Interviewer: How does a binder grip a surface where exposed leucines lie among charged side chains and backbone groups that need hydrogen bonds? That is the problem at this site on a HAMP domain-containing histidine kinase from Chitinophagaceae.

The target is: MKSIYFAHSSAPAPQLHVAGKAAPAVRCAKVSLHQLVSGLVQSLLPETIRRDNLVLNEIPRDLRVEADENMLAYVLWRLINGAIQSTQNECIRIEAIATDDRLIIRIKDVSTNFRHIISREYRQVLHVAEKLGGSINIENGKEYGMNAAFCISSSPVAA

The starting minibinder, of 86 residues, is: MSSFFADSEDRDRAVRTARRLFRELRRELRERAGDDLEVYLERYEEAGERLLRVMIEEGLSLEIFRQVAFQLFAYFLDEIERAARR

Predicted complex (target, then binder):
Amino acid sequence: MKSIYFAHSSAPAPQLHVAGKAAPAVRCAKVSLHQLVSGLVQSLLPETIRRDNLVLNEIPRDLRVEADENMLAYVLWRLINGAIQSTQNECIRIEAIATDDRLIIRIKDVSTNFRHIISREYRQVLHVAEKLGGSINIENGKEYGMNAAFCISSSPVAA
Amino acid sequence: MSSFFADSEDRDRAVRTARRLFRELRRELRERAGDDLEVYLERYEEAGERLLRVMIEEGLSLEIFRQVAFQLFAYFLDEIERAARR
């Protein structure tokens, strides 16, 4: 495991140089999931073009999740990049389904190679997903492809 | 709560249409044109018109149209950059 990220035992607080007396609280914020994923997809455009892929963000614009935005971004970036690297000349679709107590973010039509392509980072990705109160599963797709499903607990506020 | 499922068949059809068109337009943008940037610009303009036409005729949602159009533009810029390096 990389020791640099949260090397000394804690959430983002140790990486913030303490300018005042109080360390910052763990960051849970209402995150627009569509906006977050759109930014990640935009940051991955060079890789997308290199693979001749098309990536579509089909997450509802009004879907919000209370979570640490950096951890959420990290997990999603790794999953989306892995999908892009596992496919060629394909359309990768990202959707989200919210239930009363769970949010499932699904990256559709990844290759059967997906697990191998992200294998070096996969344990770290799972670890961060677990810190978010979630899990990652690789599901069979309709024919030859797979889906990467990231499930996390939804905010107890919205129903 | 789960209202997306009511439109899933229409969404899947629109995505298949957008995917097919995107592949055609990308291929046409990449045809070699002897480093003539005006040809690449004309190809991009024609591709934009075809994409807009598909939105109108096939009922492609504005949201999907925007994402496909933006990525087509990114491919166009990549091709211009490649041509400039040659």

Designer: It lays its first and third helices across the site, covering the leucines and pairing with nearby polar groups. Every structure and outcome here comes from computation, and none from measurement. Each variant is compared with the template, the best design so far.

Interviewer: What does F22H+R23K do in the binder's first helix?

Designer: It ranks lower. Histidine still rests on target L54, but is a more polar partner for leucine. Lysine touches target N89 without arginine's hydrogen bond to that backbone, and binder Y75 loses its bond to the backbone of target T48. Either substitution could be responsible.

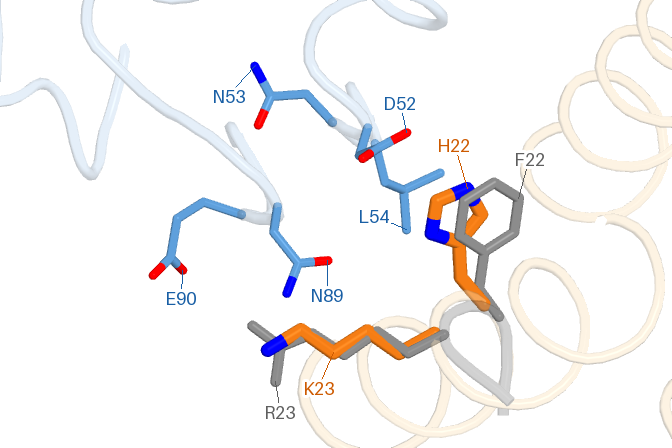
F22H+R23K, with old side chains in gray, new ones in orange, and target residues including L54 and N89 in blue. Each close-up shows one of several predicted models, with close polar atoms joined by dashes; the discussion ignores those that don't recur across predictions.

Interviewer: And M1Y+R11E?

Designer: That variant underperforms in silico. Neither residue at position 1 makes a lasting contact. In the first helix, R11 lies against target E58, so glutamate puts two negative charges together. Repulsion is the likely cost, though the pair does not isolate it.

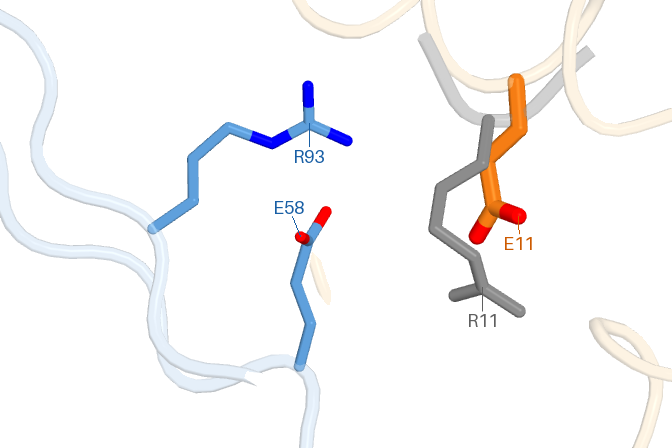
R11E beside target E58 and R93.

Interviewer: What about M1P+R19A?

Designer: It ranks far higher and becomes the template. In the first helix, alanine keeps the contact with target C91 but gives up arginine's salt bridge to target E90. Binder V15 also leaves target L56, and binder R23 loses its backbone bond to target N89. Proline, like methionine, has no stable partner here. These contacts do not explain the gain, and neither substitution can take sole credit.

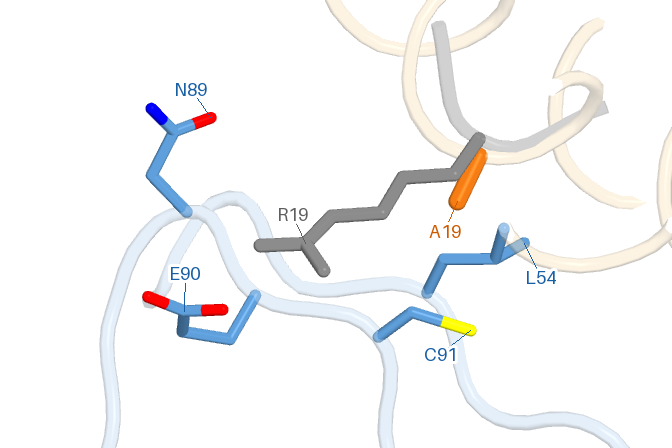
R19A with target E90 and C91.

Interviewer: How does R26Q fare?

Designer: It is predicted to be harmful. From the first helix, arginine lies along target D52 and hydrogen-bonds to both its backbone and target N89. Glutamine keeps only the backbone bond, probably because it is too short to span both partners.

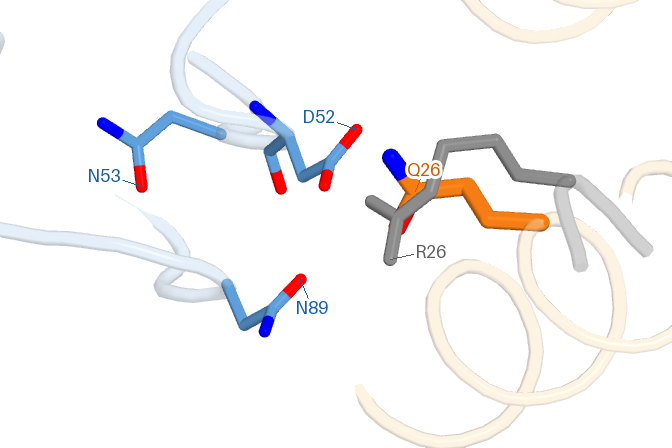
R26Q with target D52, N53 and N89.

Interviewer: What happens with E49D+R66L?

Designer: The ranking hardly moves, so the template stays. Position 49 in the second helix and position 66 in the third make no persistent target contact before or after, which may explain their tolerance. Binder E63 gains some packing against target H34, without evident benefit.

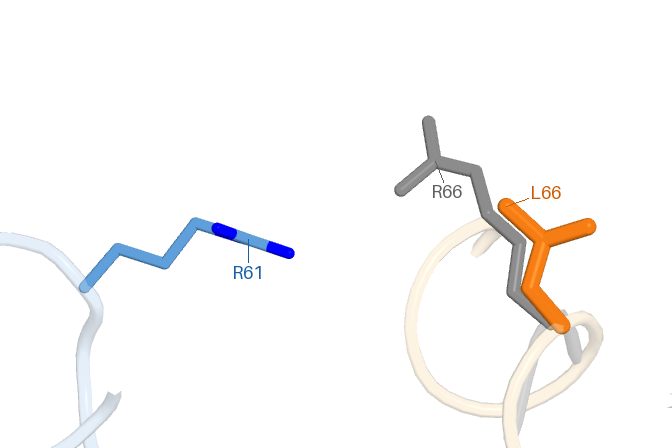
R66L with target R61.

Interviewer: And E63Q, in the third helix?

Designer: It is predicted to be harmless, but is not kept. Glutamine preserves the hydrogen bond to target H34, trades the salt bridge with target R61 for packing, and adds a bond to the backbone of target N57. Those changes plausibly cancel.

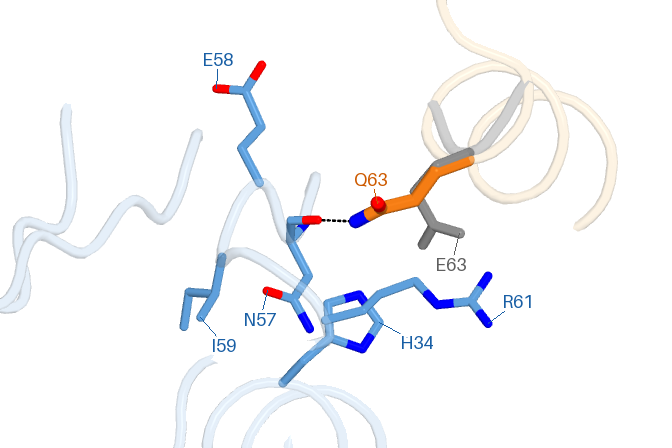
E63Q among target H34, N57 and R61.

Interviewer: What does V15I do?

Designer: It outperforms the template in silico and is carried forward. Valine in the first helix touches only target R93, while isoleucine, one carbon larger, also reaches target L56. Covering that leucine probably helps. The binder's N-terminal loop gains contacts too: F4 with target I104, and F5 with target E95 and A96.

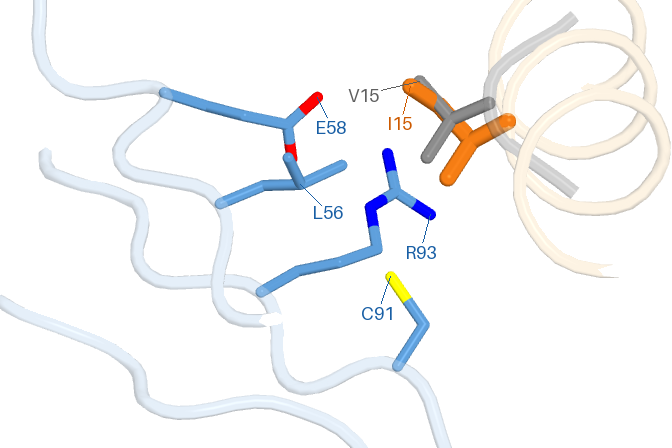
V15I with target L56 and R93.

Interviewer: How about F70Y?

Designer: It ranks about level, leaving the template unchanged. Either ring sits against target L45 from the third helix, and the added hydroxyl finds no evident partner. Binder R66 is no longer near the similarly charged target R61, with no net advantage.

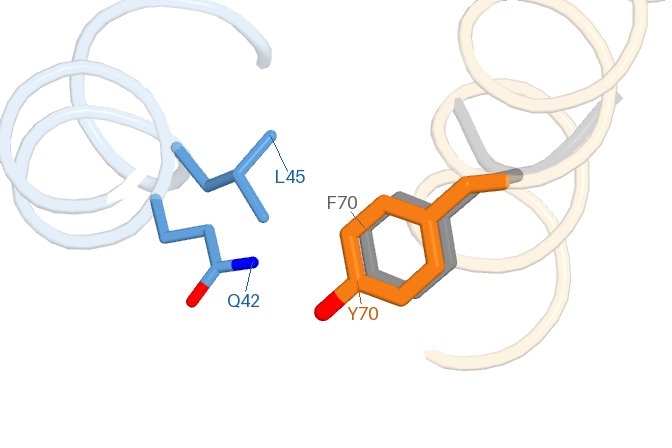
F70Y with target Q42 and L45.

Interviewer: What comes of F22Y+R23V?

Designer: This variant ranks far lower. Tyrosine still meets target L54, but valine only grazes target N89, where arginine rested. Binder R16 approaches the positive target R93, and F4 and F5 lose their newly gained contacts, although binder R26 forms a salt bridge with target D52. Valine's short reach and weak preference for helices could matter, as could the tyrosine hydroxyl.

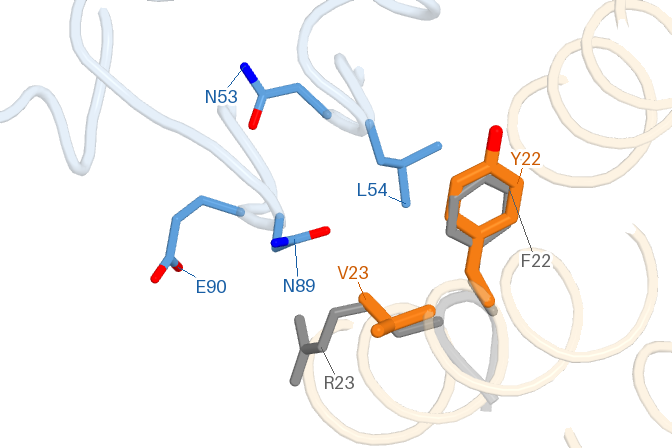
F22Y+R23V with target L54 and N89.

Interviewer: And F5Y, in the N-terminal loop?

Designer: It underperforms in silico. Phenylalanine nestles among target E95, A96, I97, I104 and R106. Tyrosine holds no consistent contact, and the binder sits differently. Perhaps this partly hydrophobic patch cannot accommodate a hydroxyl, but the changed pose makes that uncertain.

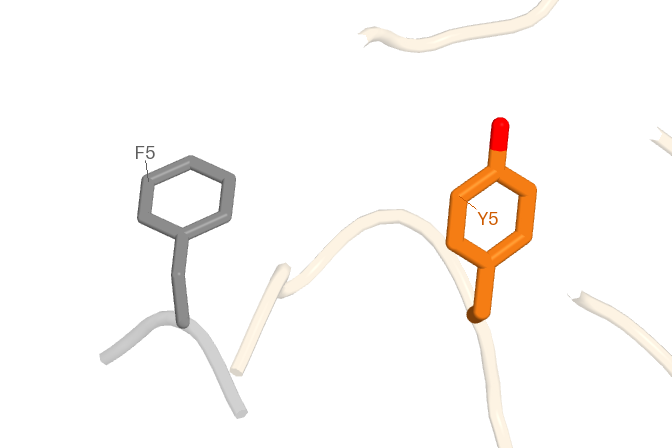
F5Y, with the old binder laid onto the new pose and no target residue near enough to draw.

Interviewer: What about R23K+Y75L?

Designer: The pair is predicted to be harmful. In the third helix, Y75 hydrogen-bonds to the backbones of target T48 and N53 while leaning on target I49 and D52. Leucine has no hydroxyl and merely brushes I49. Lysine keeps contact with target N89 and adds a backbone bond, so losing tyrosine seems the likelier cause, though binder F4 and F5 also shed contacts.

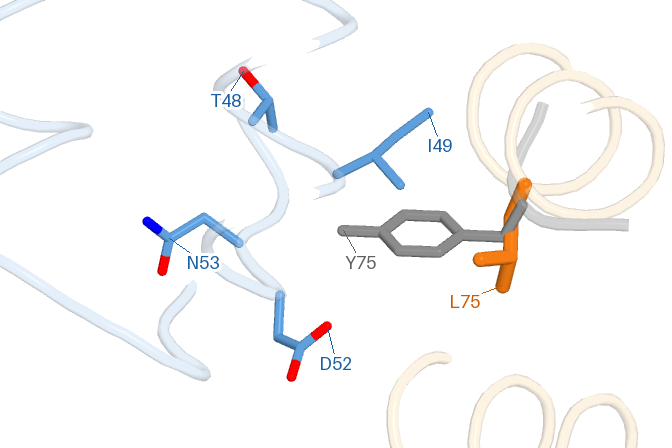
Y75L with target T48, I49, D52 and N53.

Interviewer: How does R11D compare?

Designer: It ranks lower. Arginine forms a salt bridge with target E58, despite the nearby positive target R93. Aspartate engages neither, and a new contact between binder I64 and target L56 does not compensate. Together with the R11E variant, this suggests that an acid is poorly suited opposite E58.

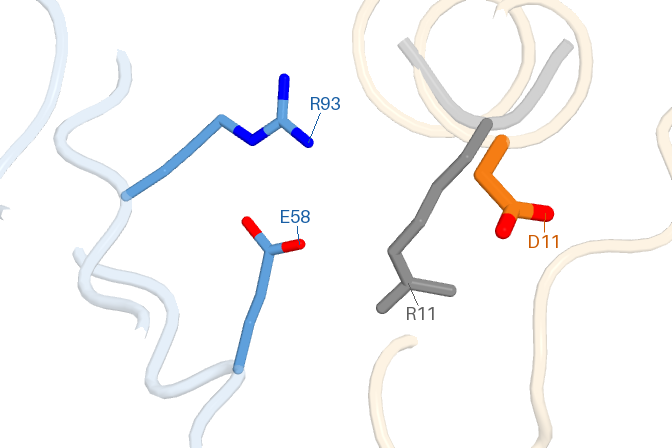
R11D with target E58 and R93.

Interviewer: What does P1A+F4K do?

Designer: It underperforms badly in silico. In this template, P1 rests against target N137 and A149, and F4 against target T99 and I104. Neither replacement settles on the target, and the pose changes. Lysine is probably a poor substitute for a ring beside isoleucine, but the proline is lost as well.

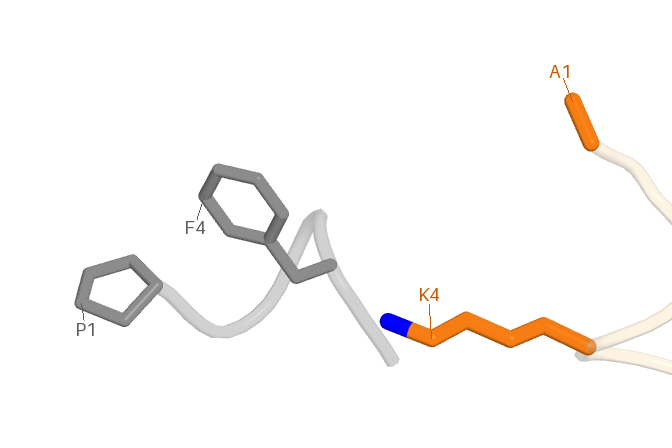
P1A+F4K, with the old binder laid onto the new pose and no target residue within drawing range.

Interviewer: And P1N alone?

Designer: That is predicted to be very harmful. Asparagine loses proline's contacts with target N137 and A149, and again the binder shifts. Proline's rigid, nonpolar ring may help seat the loop. Position 1 therefore matters in this template, although that does not settle its share of the earlier M1P+R19A gain.

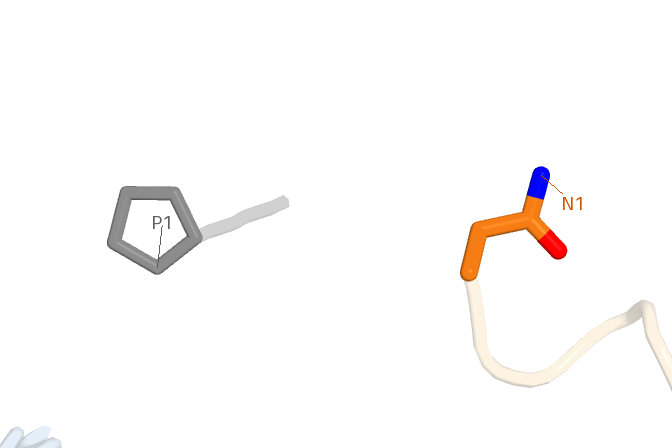
P1N, with the old binder overlaid on the new pose and no target residue close enough to show.

Interviewer: What happens with R30Q, in the first helix?

Designer: It is predicted to be helpful and joins the template. The salt bridge from position 30 to target D52 becomes a hydrogen bond, and binder R26 now forms a salt bridge there. One arginine and a neutral donor may suit that carboxylate better than two competing arginines. Binder R11 and I15 also gain packing against target E58, while F4 and F5 lose some contacts.

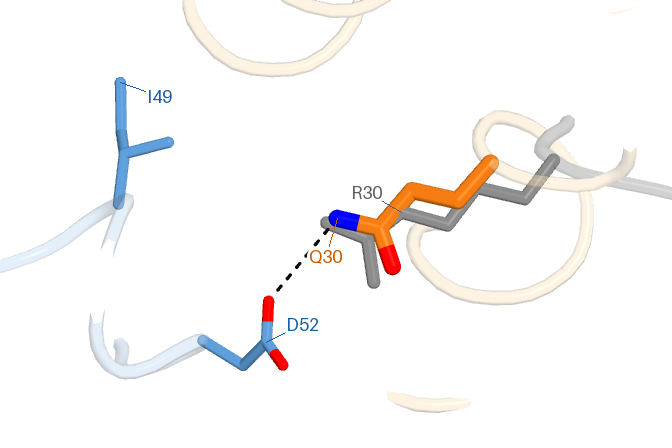
R30Q with target I49 and D52.

Interviewer: Which design is best overall?

Designer: The one carrying M1P+V15I+R19A+R30Q ranks far higher than the start, and its interface is confidently predicted.

Its sequence is: PSSFFADSEDRDRAIRTAARLFRELRRELQERAGDDLEVYLERYEEAGERLLRVMIEEGLSLEIFRQVAFQLFAYFLDEIERAARR

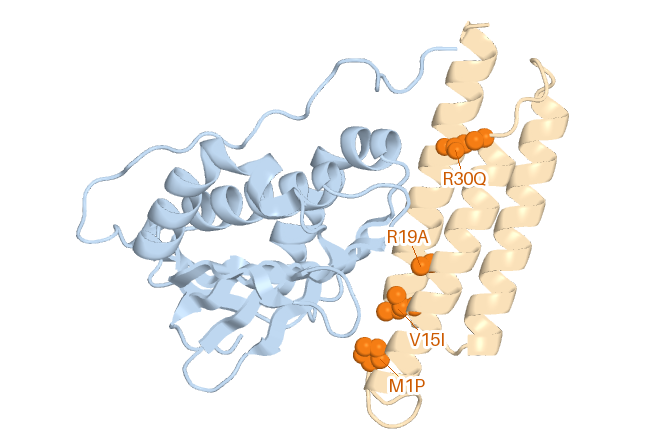
The final complex, with the target in pale blue, the binder in pale orange, and the side chains of M1P+V15I+R19A+R30Q as orange spheres.

Interviewer: So what does this target want from a binder?

Designer: The predictions favor nonpolar cover for the target's leucines: binder F22 on L54, and a ring at position 70 on L45, where phenylalanine and tyrosine both serve. Isoleucine is preferred to valine at position 15, although it finally rests on target E58 and R93. Alanine suffices at position 19.

Around that core, they favor R11 opposite target E58, the long R26 spanning target D52 and N89, and neutral Q30 beside it. Binder Y75 supplies both packing and backbone hydrogen bonds, while position 63 accepts an acid or an amide. Binder D12 pairs with target R93, and binder Q67 and Q71 bond to the target backbone, but no variant tests these three.

The predictions argue against acids at position 11 or glutamine at 26 and, less certainly because the substitutions come in pairs, against polar rings at 22, replacing R23, or leucine at 75. They also favor keeping P1, F4 and F5: the loop's contacts come and go, yet variants that replace these residues shift the pose and rank lower.